User: The target is a PepSY domain-containing protein: MKIILRTLLLIAYIGQGAAIAHQDHNEITSETALGIANKFVQQLTFKDFGYEVGQLNESWKSLTEANFSVIEVLEKSFIVSAANSSTNTVIYFEIAKNGSVLSVNASK

The starting design is a 79-residue minibinder: SPVEERAEDLLDQAFNILDDARNRGELSERDRREARRLMEEAARVTKRVRNPEKRRRYRNFIAYMYGIAASLIAAAAAQ

A model of the two together, with the target as the first chain:
Amino acid sequence: MKIILRTLLLIAYIGQGAAIAHQDHNEITSETALGIANKFVQQLTFKDFGYEVGQLNESWKSLTEANFSVIEVLEKSFIVSAANSSTNTVIYFEIAKNGSVLSVNASK
Amino acid sequence: SPVEERAEDLLDQAFNILDDARNRGELSERDRREARRLMEEAARVTKRVRNPEKRRRYRNFIAYMYGIAASLIAAAAAQ
């Protein structure tokens, strides 16, 4: 169980403070979720990951931090909106608390 | 297509370097060389992409990434 010992000792000592709360100390912040969505929107302009939205048009590269919002924090995930003012469209990311992008949809 | 997958993988790797550098606000010499290497290889592989829409998107994204690098270099010079 090297991964459990390694992860809990480092994370708990540096930033989390709880050695036995291992399921919570790997959670990303809302700020990190926004960054993940911002990066992923740009990747979606050249790559189809198989999500509902498919591949985005190139205008989506122009989004700034102001275009992203955490609109909901769920028990196991964040819902992040990305608004493209060029096309008046909004897409929604569901991002797990471990940082995985679970879905990218045209509606919440 | 294996060629498209290779191009996309190279774009992902270069973009990971440049996005991380943009978030830090600086582009190290090592990261600059590696991102450039990846973008040059992506350009070579992209010439072999048969789908014209995908080839155009890959080329446009490579150009976009050169813009990120240039902006980081310019910002460092203006400090």

How does it sit?

Advisor: Its first and third helices meet the target. Binder Glu8, Leu11, Asp12 and Phe61 gather around target Phe46, while binder Phe15 lies against target Lys39, Gln42 and Gln43. The third helix also reaches target Glu58 and Lys61. All structures and binding effects here are computed, not measured.

User: Binder Arg22 hydrogen-bonds to target Gln42. Would one anticipate weaker binding from the replacement R22Q?

Advisor: Yes, weaker binding is predicted. Gln22 makes no lasting contact, probably because it is too short, and binder Phe61 leaves target Lys61. The starting design remains the parent, the best so far, on which each round builds.

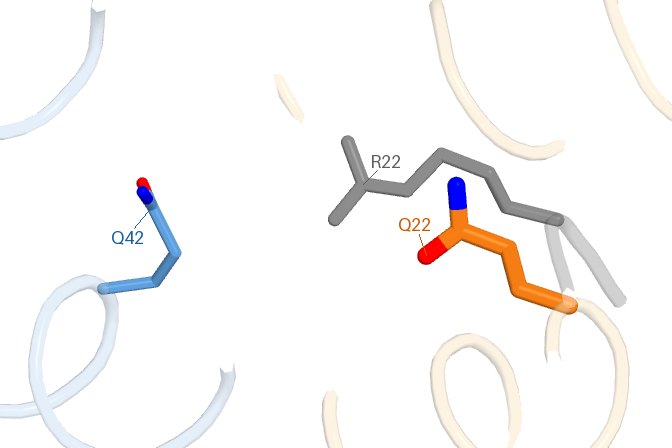
R22Q beside target Gln42, with the old side chain gray, the new one orange and target residues blue. In every panel, a dashed line is a polar contact in that particular model; only those that persist from model to model count as bonds in the text.

User: Binder Asn16 hydrogen-bonds to target Lys39. Is binding preserved with N16T?

Advisor: Yes, essentially preserved in the prediction. Threonine makes the same bond, so either small polar residue seems to serve. The parent keeps Asn16.

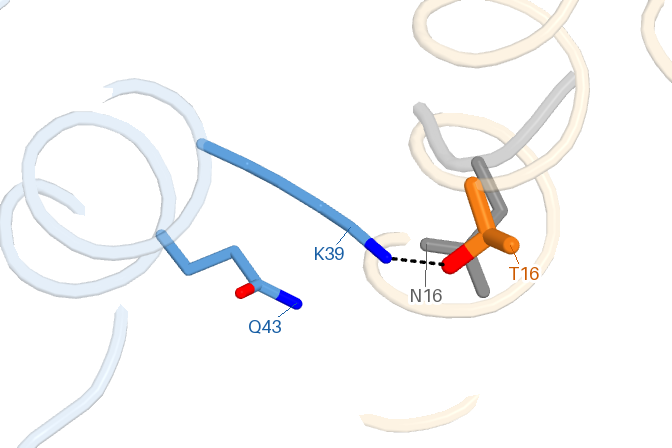
N16T with target Lys39 and Gln43.

User: Binder Asp19 rests against target Lys39. By your best estimate, does D19Y strengthen, weaken or preserve binding?

Advisor: Preserves it, by this estimate. Tyr19 keeps that contact and hydrogen-bonds to the backbone of target Gly35. Binder Arg56 gains a salt bridge to target Glu58, but binder Arg22 loses its bond to target Gln42. These changes may cancel, and the parent stands.

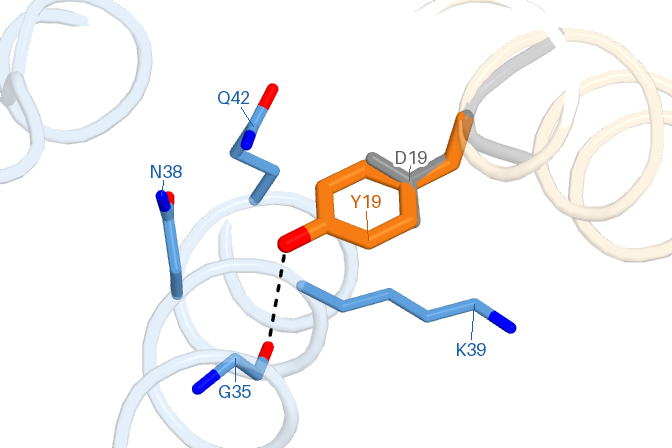
D19Y with target Gly35, Asn38, Lys39 and Gln42, the old binder overlaid on the new pose.

User: Binder Phe61 sits among target Gln42, Phe46 and Lys61. In the model, does F61E tighten or loosen the complex?

Advisor: It greatly loosens the modelled complex, and no reliable pose emerges. A charged carboxylate probably suits this site poorly, since the ring met an aromatic neighbour and the carbon stems of polar side chains.

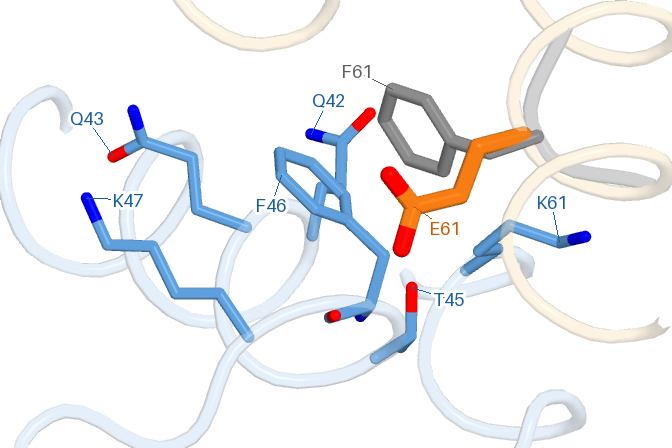
F61E overlaid on the earlier pose, near target Gln42, Phe46 and Lys61.

User: Binder Asp12 touches target Phe46, hydrogen-bonds to Gln43 and forms a salt bridge with Lys47. Does D12V push affinity up or down?

Advisor: Up, by a large predicted margin. Val12 keeps only the Phe46 contact, and binder Arg57 leaves target Gln55. A nonpolar neighbour for the target's ring may be worth more than two polar bonds, as aspartate is costly to strip of water. This variant becomes the parent.

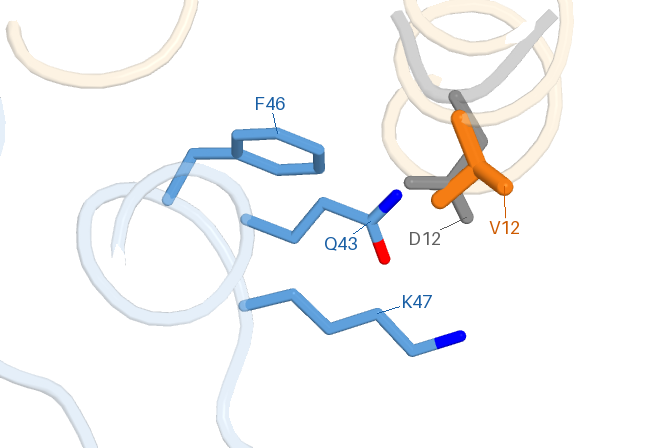
D12V with target Gln43, Phe46 and Lys47.

User: In this parent, Phe61 still meets target Gln42, Phe46 and Lys61. Would one anticipate weaker binding from F61E here?

Advisor: Yes, weaker binding is expected. Glu61 touches target Phe46 and forms a salt bridge with Lys61. Polar links appear elsewhere, but binder Arg22, Arg57 and Tyr58 each lose a contact. The new pairings apparently cannot make up for the ring.

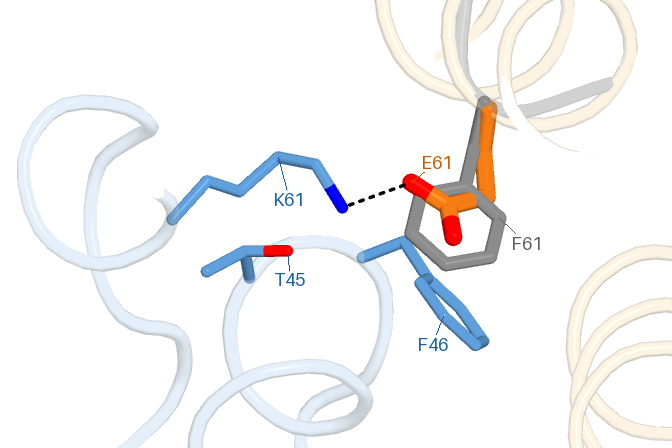
F61E with target Thr45, Phe46 and Lys61, the old binder overlaid on the new pose.

User: Binder Phe15 lies across target Lys39, Gln42 and Gln43. Is binding preserved with F15M?

Advisor: No, predicted binding is sharply reduced. Met15 reaches the same residues and binder Asn16 gains a bond to target Gln43, but binder Arg22, Asn60 and Phe61 lose contacts. A flexible chain may brace the interface less well than a flat ring.

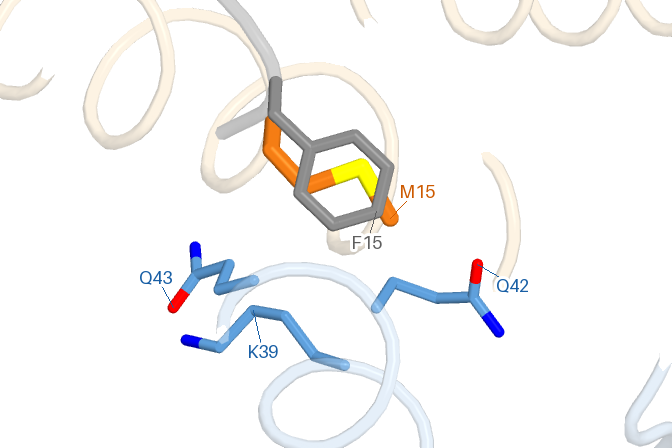
F15M with target Lys39, Gln42 and Gln43.

User: Binder Tyr58 leans on target Phe46 in the parent. What is your estimate for Y58F?

Advisor: It weakens binding greatly, by this estimate, leaving no dependable pose. Only a hydroxyl is removed, and the contacts do not explain why that matters so much.

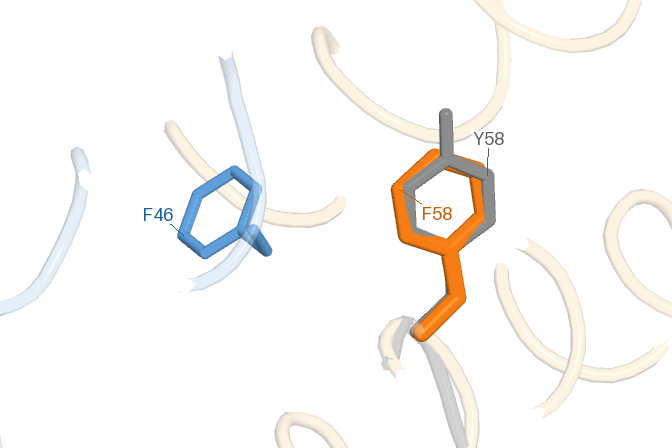
Y58F overlaid on the earlier pose, beside target Phe46.

User: Binder Tyr64 hydrogen-bonds to target Gln42 and touches Lys61. Does Y64H tighten or loosen the complex?

Advisor: Neither; modelled binding is about the same. His64 keeps both contacts, suggesting that another polar ring can do the job. Binder Asn16 gains a bond to target Gln43, while binder Arg22 loses its bond to target Gln42. The parent keeps Tyr64.

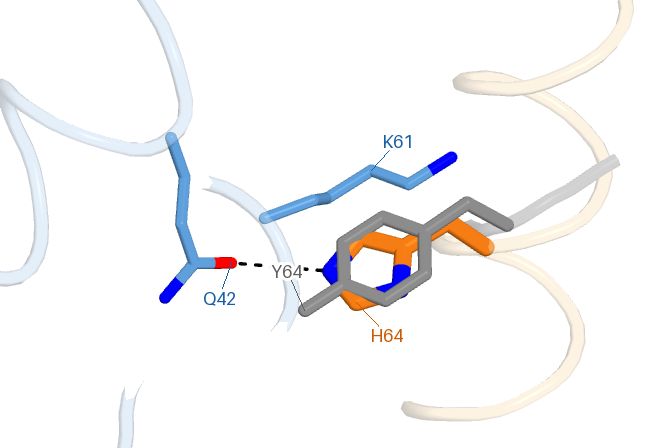
Y64H with target Gln42 and Lys61.

User: Returning to binder Phe61, against target Gln42, Phe46 and Lys61, does F61S push affinity up or down?

Advisor: Far down, in the prediction. Ser61 touches target Phe46 and hydrogen-bonds to Lys61. Binder Val12 shifts from target Phe46 to Lys47 and Phe49, and binder Asn16 and Arg22 lose hydrogen bonds. Serine is probably too small to fill the ring's space.

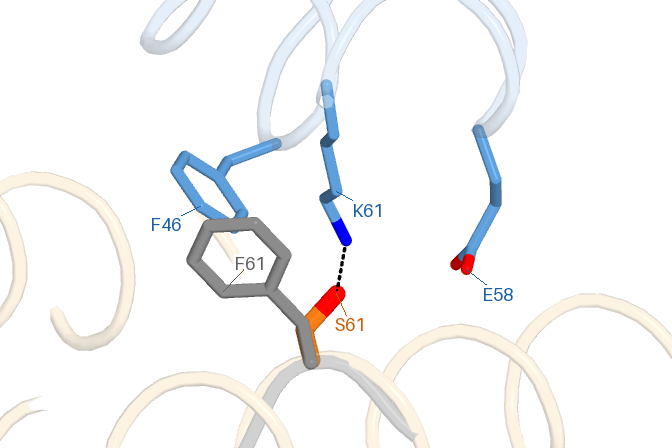
F61S with target Phe46, Glu58 and Lys61, the old binder overlaid on the new pose.

User: Binder Phe15 covers target Lys39, Gln42 and Gln43. Would one anticipate F15H binding less well than the parent?

Advisor: No, better binding is predicted. His15 keeps those contacts and adds hydrogen bonds to both glutamines. Binder Val12 and Asn16 also gain contacts with target Gln43, and binder Tyr64 with target Gln42. Histidine seems to keep the flat shape that methionine lacked while satisfying polar neighbours. It joins Val12 in the new parent.

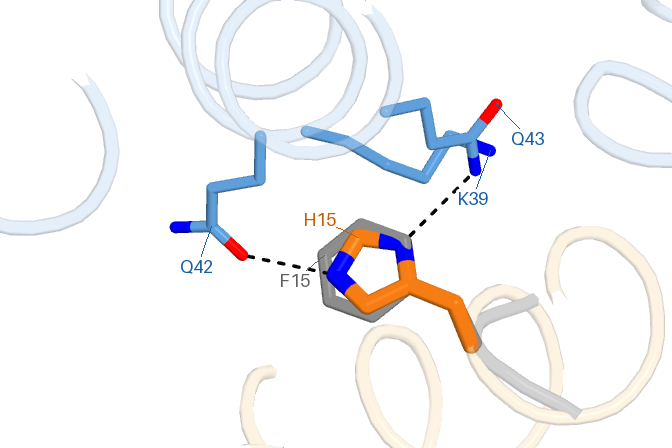
F15H with target Lys39, Gln42 and Gln43, the old binder overlaid on the new pose.

User: Binder Arg57 hydrogen-bonds to the backbone of target Thr45 and Leu56 and rests against Glu58. Is binding preserved with R57H?

Advisor: No, it is predicted to fall steeply, with no trustworthy placement. Histidine likely lacks the reach and multiple hydrogen-bond donors that let arginine span those backbone sites.

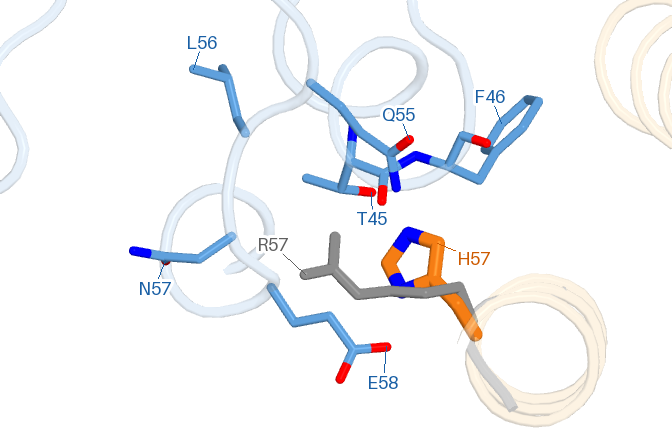
R57H overlaid on the earlier pose, near target Thr45, Leu56 and Glu58.

User: Binder Glu8 lies against target Phe46 and Lys47. Would you estimate that E8K strengthens, weakens or preserves binding?

Advisor: Weakens it greatly, by this estimate. The pose is uncertain, but a positive charge beside target Lys47 could be repelled.

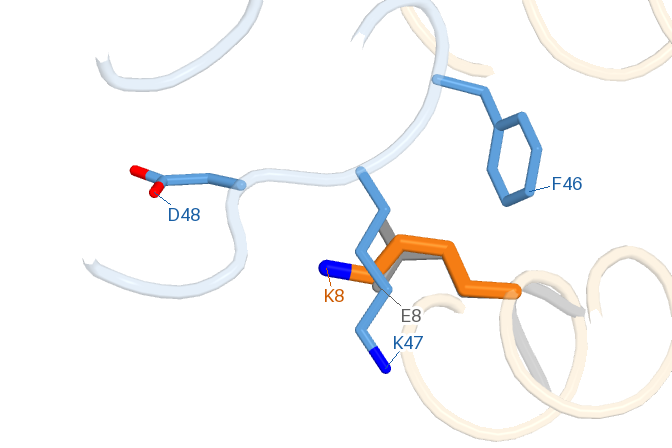
E8K overlaid on the earlier pose, near target Phe46, Lys47 and Asp48.

User: Does E8Y, replacing that same glutamate beside target Phe46 and Lys47, tighten or loosen the complex?

Advisor: It greatly loosens the modelled complex, again without a settled pose. Tyrosine is neutral, so repulsion alone cannot explain both rounds. Glutamate's negative charge, its size, or both may matter.

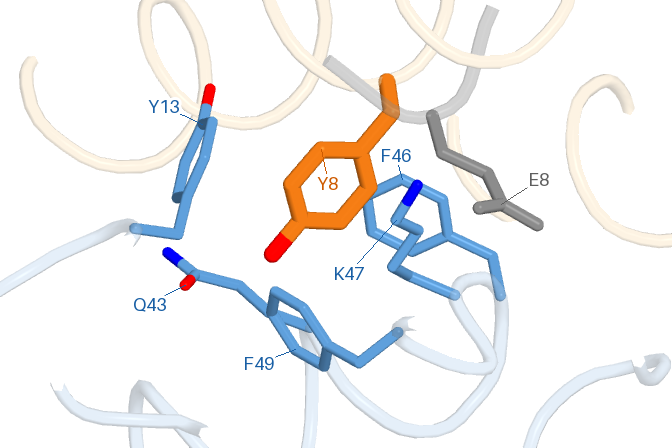
E8Y with target Gln43, Phe46, Lys47 and Phe49.

User: Binder Arg57 spans the target backbone at Thr45 and Leu56, touching Glu58. In your opinion, does R57E push affinity up or down?

Advisor: Far down, as computed, and the binder cannot be placed reliably. Glutamate cannot donate those hydrogen bonds and may also repel target Glu58.

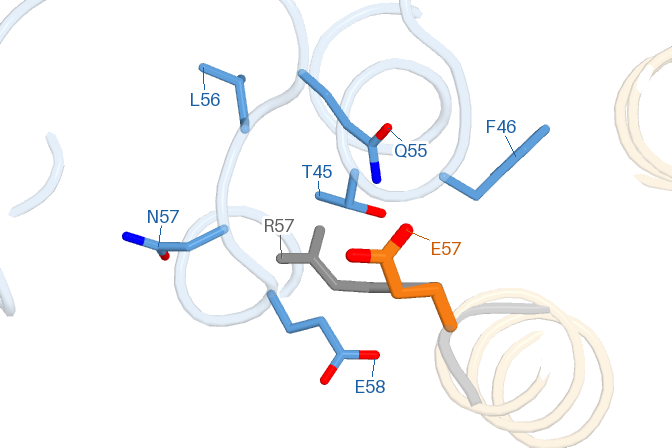
R57E overlaid on the earlier pose, near target Thr45, Leu56 and Glu58.

User: Would one anticipate weaker binding from F61T, replacing the binder ring that meets target Gln42, Phe46 and Lys61?

Advisor: Yes, much weaker binding is expected, with no convincing pose. Like serine and glutamate, threonine presumably cannot supply the ring's broad nonpolar surface.

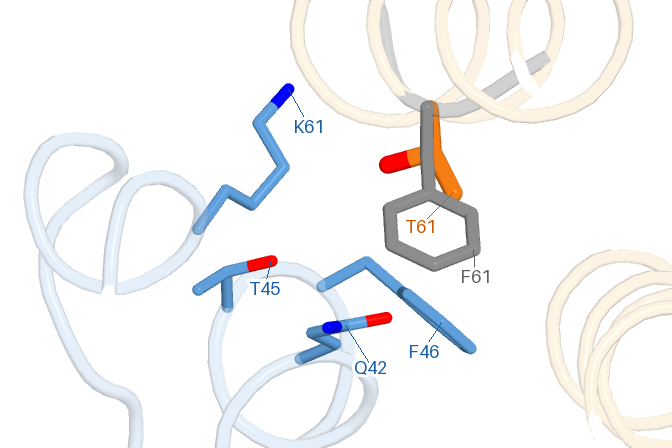
F61T overlaid on the earlier pose, near target Gln42, Thr45, Phe46 and Lys61.

User: Which design comes out best?

Advisor: The one carrying D12V and F15H, which has a confidently modelled interface and is predicted to bind far better than the start.

Its sequence is: SPVEERAEDLLVQAHNILDDARNRGELSERDRREARRLMEEAARVTKRVRNPEKRRRYRNFIAYMYGIAASLIAAAAAQ

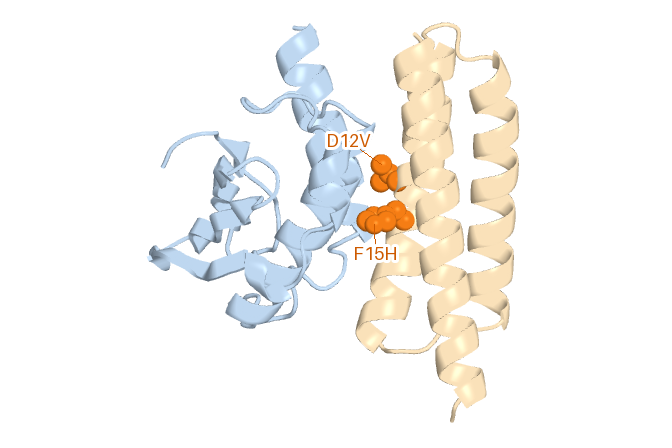
The final complex, target pale blue and binder pale orange, with the D12V and F15H side chains as orange spheres.

User: What does this target want from a binder?

Advisor: The predictions favor nonpolar cover around target Phe46, from binder Val12, Phe61 and the unvaried Leu11. Against target Gln42 and Gln43, they favor a ring that can hydrogen-bond: histidine at binder position 15, and tyrosine or histidine at 64. They also favor long hydrogen-bond donors, binder Arg57 for the target backbone and binder Arg22 for target Gln42, along with keeping binder Glu8 and Tyr58.

Binder positions 16 and 19 appear more tolerant, though each has only one replacement as evidence. On the binder, the predictions argue against small polar or acidic residues at 61, aspartate at 12, methionine at 15, shortening either arginine, lysine or tyrosine at 8, and removing the hydroxyl of Tyr58.